The target is GSK3B interacting protein: RMETDCNPMELSSMSGFEEDSELNGFEGTDMKDMRLEAEAVVNDVLFAVSNMFVSKSLRCADNVAYINVETREGSRYCLELTEAGLRVVGYAFDQVDDDLQTPYHETVYSLLDSLSPAYREAFGNALLQRLEALKRDGQS

The starting minibinder is: SSEILKNFEKLPLEEKIEILREMIKFQLKRFRGEIEALKKRKPLKRTMEIFRDDFWNFLRTDLGISESLKEPFEEQFEEVFDELQ

In silico complex, binder last:
């Protein structure tokens, strides 16, 4: 309950974040921002997938965040982001399969590259469009 | 497409380098969030190397950019990465 139902509850006085008994100062804040790091990562690559968002229901721990992604091929994954990097932990939204032994990637870019030809195509097309715009400006 | 890349490959070296620099700026701005996230877990130099090598690999394998451009690419990447910090 405390782990999987992370709400702004059970915490103490700081209200919407009240959890002073389980939280503390600076180090926790930096490590506890994995969800914020995950959201920044999602924003970078959202253009190349059908849907992607940080899980709000899975495990509310300061050192881990989960990201749900649906590629343009229609495949769904749940990714785990920790200090060790990113890896696939499930094949459905908000699903963690503790038996999966999937490789870690340093970046979500590397991970999606390995999983999704449509991601690679969208990424490549964006680069080619930028390249053509640069050449057209230079040639006119 | 391969026509865009063929036209790129015909350009003088100085123009190729200038375009690579702009492509690097585009890439680094797009991945600003992941770069900031990785900087919290890795030293800055390692963060740069990861993104540099990933982007070069993509340029080589998916776009077929000539290997002869590797050294100028790496020089431009490192310079732009430092400028954006």
């Amino acid at each position: 309950r405390m782990e999987t139902d992370c709400n702004p509850m059970e915490l103490s006085s700081m209200s919407g974040f009240e959890e002073d008994s389980e939280l503390n100062g600076f180090e926790g804040t930096d490590m506890k921002d994995m969800r914020l790091e995950a959201e920044a990562v999602v924003n970078d690559v959202l253009f190349a997938v059908s849907n992607m968002f940080v899980s709000k229901s899975l495990r509310c721990a300061d050192n881990v965040a989960y990201i749900n992604v649906e590629t343009r091929e229609g495949s769904r994954y749940c990714l785990e982001l920790t200090e060790a990097g990113l890896r696939v932990v499930g094949y459905a939204f908000d699903q963690v399969d503790d038996d999966l032994q999937t490789p870690y990637h340093e970046t979500v870019y590397s991970l999606l590259d390995s999983l999704s030809p449509a991601y690679r195509e969208a990424f490549g097309n964006a680069l080619l469009q930028r390249l053509e715009a640069l050449k057209r400006d230079g040639q006119s | 497409s391969s026509e865009i890349l063929k036209n790129f490959e015909k350009l003088p070296l100085e123009e190729k380098i200038e375009i690579l620099r702009e492509m690097i700026k585009f890439q680094l701005k797009r991945f600003r969030g992941e770069i900031e996230a990785l900087k919290k877990r890795k030293p800055l130099k390692r963060t740069m190397e990861i993104f540099r090598d990933d982007f070069w690999n993509f340029l080589r394998t998916d776009l077929g950019i000539s290997e002869s451009l590797k050294e100028p690419f790496e020089e431009q990447f490192e310079e732009v990465f430092d400028e954006l910090q």

Every structure and binding outcome here is predicted from a modeled interface, not measured.

The first round changes the binder at three positions, Q27->A, I50->Y and F55->M, and the combination is predicted to be very harmful. In the starting design, Q27 rests against target F123, I50 against target E106 and F55 against target L127. The altered binder cannot be placed reliably on the target, so there are no new contacts to compare and no single change to blame. The starting design stays.

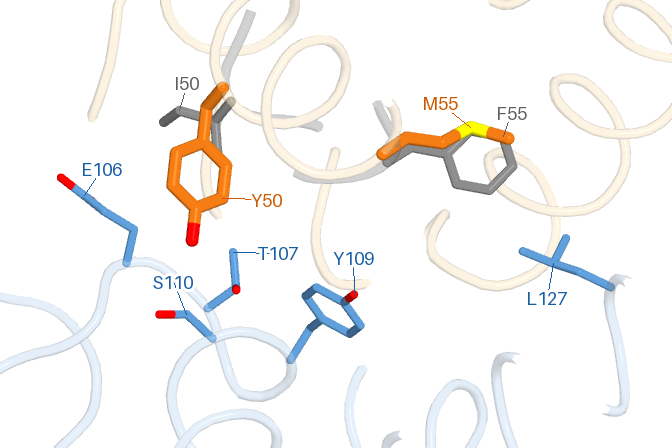
Binder changes I50->Y and F55->M near target E106, T107, Y109 and L127, with old side chains gray, new ones orange and target residues blue. These views use one predicted model apiece and draw its polar contacts as dashes; some don't hold up in repeat predictions, and the text doesn't count them.

Round two tries R30->K, which is predicted to be helpful. Both side chains lie against target F47, and both are positive. Elsewhere, binder F26 gains contact with target F123, binder R41 hydrogen-bonds to the backbone of target E83, and binder R46 forms a salt bridge with target E106, while a few other contacts lapse. The slimmer tip of lysine may let the helices settle more favorably. This becomes the best design so far.

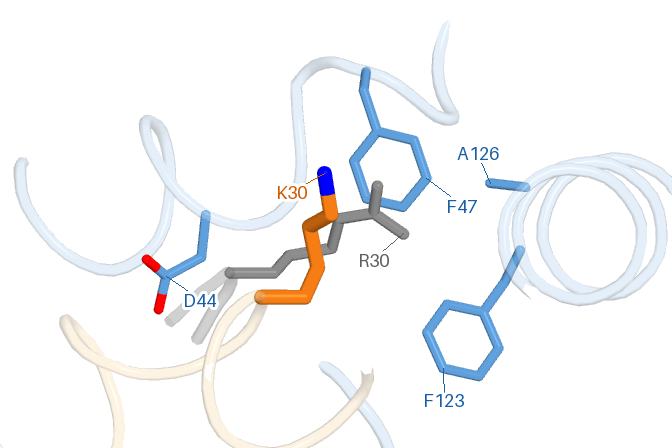
Binder change R30->K beside target D44, F47, F123 and A126.

Next come I4->V, F31->Y and L63->I, together predicted to be very harmful. V4 keeps its contacts with target L131 and E132, and I63 meets target L128. Y31 retains the old ring's partners, target V45, Y109 and F123, while adding target D44 and a hydrogen bond to target Y119. However, binder L5, M23 and F58 each lose a contact, and binder D62 approaches the like-charged target D113. Those costs may outweigh the new bond. All three changes are dropped.

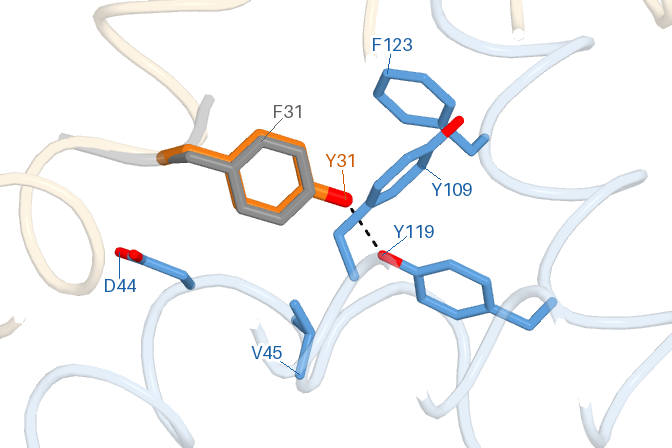
Binder change F31->Y among target D44, V45, Y109, Y119 and F123.

In round four, F55->W is predicted to be harmful. In the best design so far, F55 sits against target F123, which the tryptophan only grazes. Binder F26 also loses its contacts with target F123, A126 and L127. The larger ring probably fits poorly and disturbs the hydrophobic packing nearby, so F55 stays.

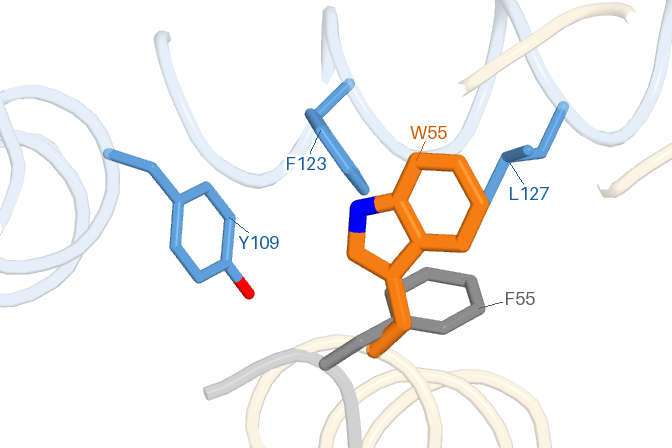
Binder change F55->W near target Y109, F123 and L127.

Round five combines I50->K, D54->T and F58->Q, and the predicted effect is very harmful. K50 adds a salt bridge to its existing partner, target E106. T54 still touches target Y109 but loses the hydrogen bond to target T107. Q58 hydrogen-bonds to target Y109, giving up the phenylalanine's contacts with target R120, F123 and G124. The new polar bonds seem a poor trade for what is lost, though the changes cannot be judged separately. None is kept.

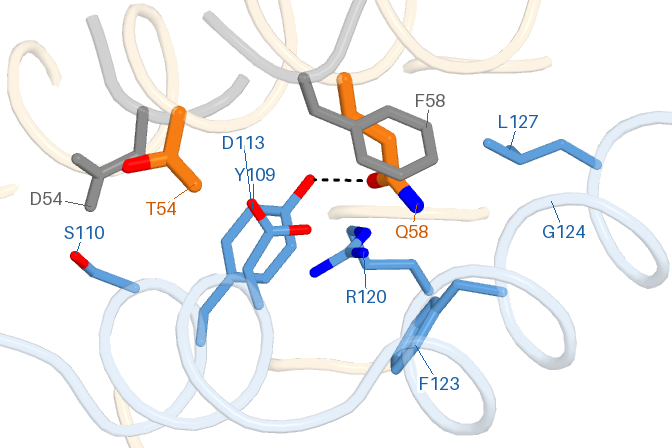
Binder changes F58->Q and D54->T near target Y109, R120, F123 and G124.

F31->Q, the only change in round six, is predicted to be harmful. The phenylalanine nestles among target V45, Y109 and F123, whereas glutamine makes only faint contact with target D44 and Y109. Binder F26 also parts from target F123, and binder F58 from target R120. The polar side chain appears to surrender hydrophobic contact with too little in return, and the change is discarded.

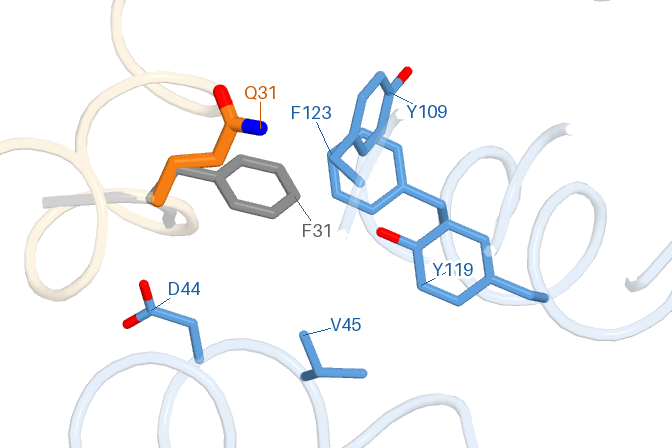
Binder change F31->Q with target D44, V45, Y109 and F123.

Round seven makes D54->N, predicted to be harmless but no improvement. Asparagine preserves both the hydrogen bond to target T107 and the contact with target Y109. The two side chains are nearly the same shape, which suggests that the negative charge matters little here. The best design so far keeps D54.

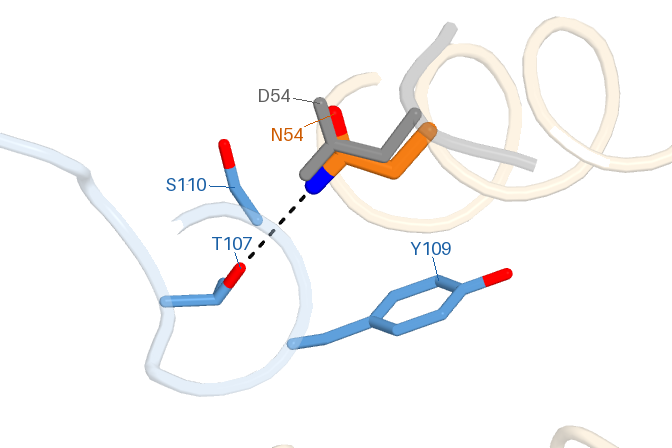
Binder change D54->N next to target T107, Y109 and S110.

For I19->V, in round eight, the prediction is neutral. Isoleucine only brushes target L131, and valine makes fuller contact with it, while binder I4 picks up target L128. Either branched hydrophobic residue seems adequate, and the added contacts bring no clear advantage. I19 is retained.

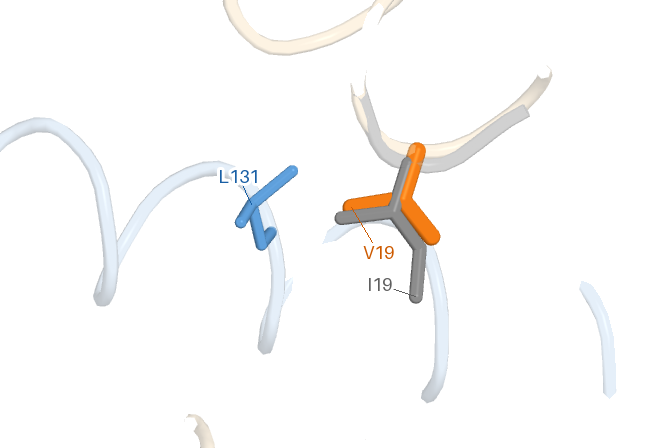
Binder change I19->V beside target L131.

Round nine brings F31->N, R32->Q and L63->F, a set predicted to be helpful. Where L63 only skims target L127, F63 lies against target G124, L127 and L128. Glycine has no side chain, so it can leave room on a helix surface for a flat ring to settle beside the leucines. N31 gives up the old ring's packing and lightly touches target D44 and Y109, and binder position 32 remains at the fringe of target D44. Binder K30 gains contact with target F123 as binder F55 loses it.

F63 is a plausible source of the gain, since a polar residue at binder position 31 was unfavorable on its own, but this round does not isolate it. All three changes join K30 in the best design so far.

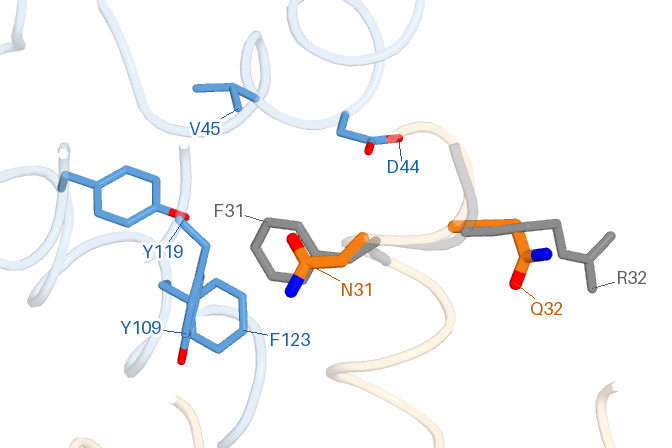
Binder changes F31->N and R32->Q near target D44, V45, Y109 and F123.

The tenth round tests M23->T, and it is predicted to be very harmful. Threonine touches the same target residues as methionine, L127 and L131, but the binder shifts on the target. Binder L5 leaves target L128, binder F26 leaves target F123, and the salt bridge from binder K42 to target E106 breaks. A short, branched, polar side chain may reach these leucines only at the expense of the fit elsewhere. M23 stays.

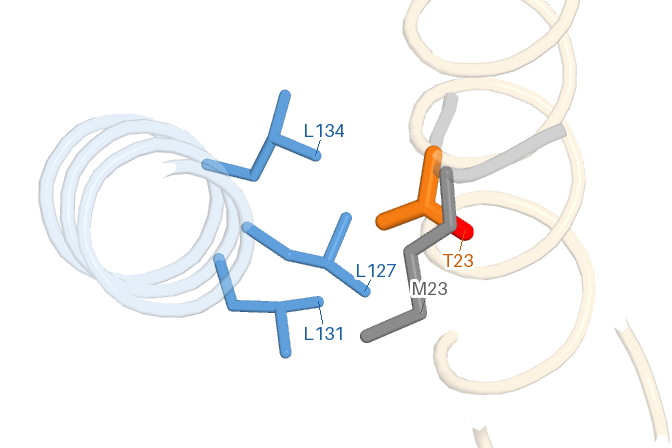
Binder change M23->T near target L127, L131 and L134, with the old binder laid onto the new pose.

Taken together, I4->V, Q27->F and K29->E in round eleven are predicted to be harmless, with no net gain. V4 keeps target L131 and trades target E132 for K135. F27 adds target Y109 to the existing contact with target F123. E29 forms a salt bridge with target R130, where lysine had no steady partner. Further salt bridges appear, but binder F58 and D62 stop packing against target R120, and binder R41 against target E83. Gains and losses may cancel, and the set is not carried forward.

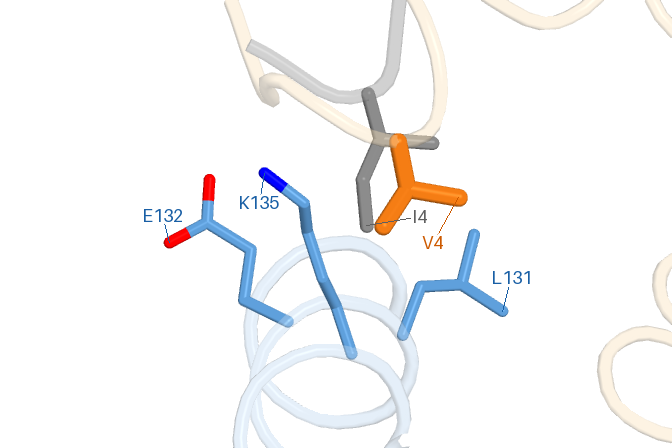
Binder change I4->V near target L131, E132 and K135.

Round twelve makes F58->T, a change predicted to be very harmful. The phenylalanine spans target R120, F123 and G124, while threonine manages only a glancing contact with target D113. Binder D62 also stops packing against target R120. Because this change comes alone, it supports what round five could only suggest: this stretch of target helix seems to favor a large hydrophobic ring. F58 is kept.

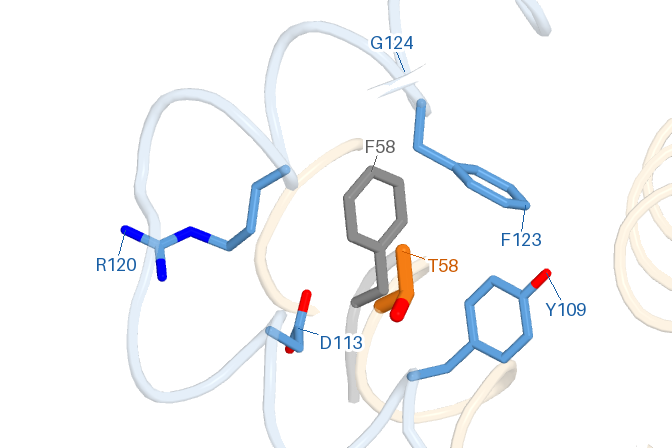
Binder change F58->T with target D113, R120, F123 and G124.

In round thirteen, I4->V by itself is predicted to be neutral. The shorter valine loosens the contacts with target L131 and E132, and binder R41 no longer packs against target E83. Trimming this side chain by one carbon appears tolerable, which makes it an unlikely sole cause of the result in round three. The best design so far retains I4.

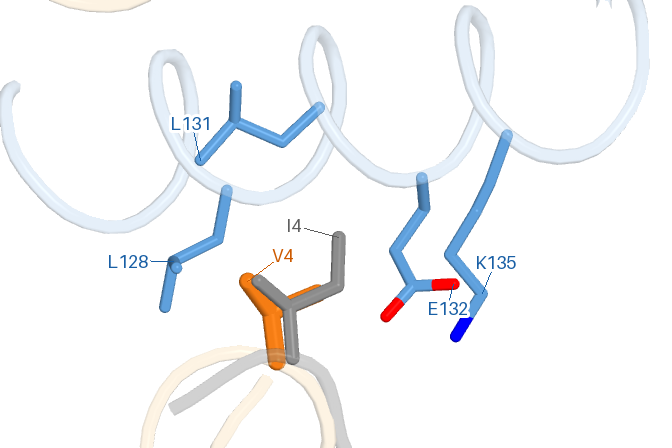
Binder change I4->V beside target L128, L131, E132 and K135.

Round fourteen introduces F26->E, K30->D and L38->H, with a very harmful predicted result. F26 covers target F123, A126, L127 and R130, of which E26 keeps only the last. D30 abandons the lysine's contacts with target F47 and F123 for a salt bridge to target R130. H38 hydrogen-bonds to target E106, which leucine scarcely reached. The binder also shifts and loses the salt bridge from its K42 to target E106. Placing acids against a largely hydrophobic patch is a likely cost, though no change is isolated. All are dropped.

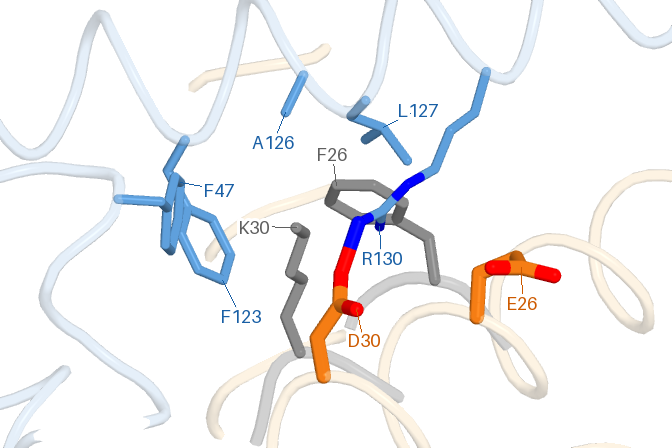
Binder changes F26->E and K30->D among target F47, F123, A126, L127 and R130.

E34->M follows in round fifteen and is predicted to be harmless, leaving the design about level. Methionine keeps the contacts with target T107 and V108, exchanges target V41 for L86, and loses the glutamate's hydrogen bond to the backbone of target V108. The bond from the binder's own backbone to target D44 survives. Hydrophobic contact may make up for the lost polar bond at this site. E34 stays.

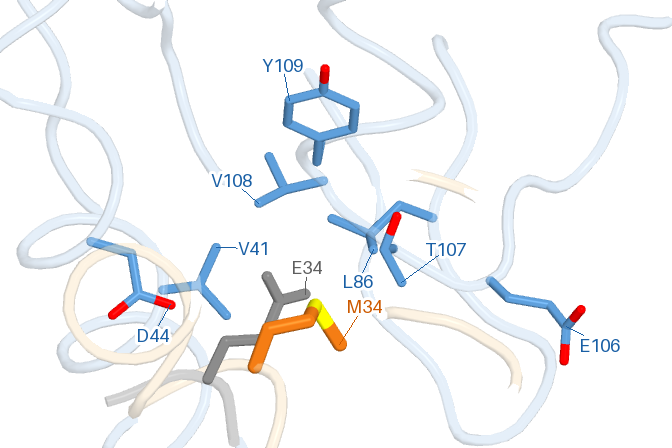
Binder change E34->M near target V41, D44, L86, T107 and V108.

Round sixteen tries I4->L, which is predicted to be harmful. Leucine holds target L131 but loses target E132. Farther away, binder F58 loses target G124, and binder D62 moves close to the negative target D113. Isoleucine and valine both branch next to the backbone, whereas leucine branches one carbon farther out, so shape may matter more than size here. The change is discarded.

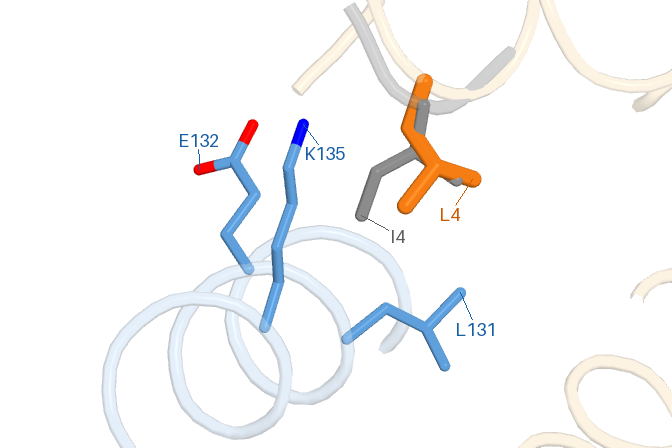
Binder change I4->L beside target L131, E132 and K135.

The best design overall comes from round nine and carries R30->K, F31->N, R32->Q and L63->F. It is predicted to be far better than the start, and its interface is modeled with confidence.

Its sequence is: SSEILKNFEKLPLEEKIEILREMIKFQLKKNQGEIEALKKRKPLKRTMEIFRDDFWNFLRTDFGISESLKEPFEEQFEEVFDELQ

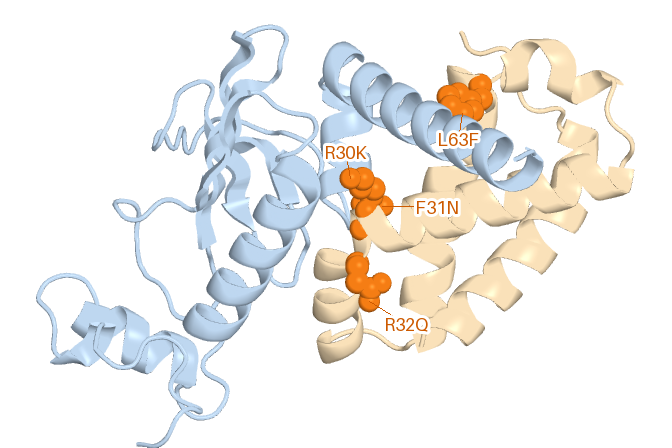
The whole final complex, with the target pale blue, the binder pale orange and the side chains that differ from the start as orange spheres.

The predictions favor a binder that covers the target helix from R120 to L131 with well-fitted hydrophobic side chains. The clearest cases are binder F58, against target R120, F123 and G124, and binder M23, against target L127 and L131. Threonine at either position is predicted to be very harmful. Binder F26 and F63 extend this surface, although the evidence for each comes from combined changes. Shape counts too, since the predictions prefer phenylalanine to tryptophan at binder position 55, isoleucine or valine to leucine at 4, and lysine to arginine at 30.

Around this core, the favored design pairs binder R41 with target E37, binder K42 and R46 with target E106, and binder D62 with target R120. Its backbone at G33 and E34 hydrogen-bonds to target D44. There is some freedom in the binder: position 54 accepts aspartate or asparagine for the bond to target T107, position 34 accepts glutamate or methionine, and position 19 accepts isoleucine or valine. Position 31 may depend on context, as glutamine alone is unfavorable, yet asparagine appears in the best design alongside Q32 and F63.

The predictions argue against trading core hydrophobic contacts for new salt bridges or hydrogen bonds, and against changes that shift the binder on the target. They also suggest caution about bringing binder D62 near target D113, a meeting of like charges that accompanies several unfavorable rounds.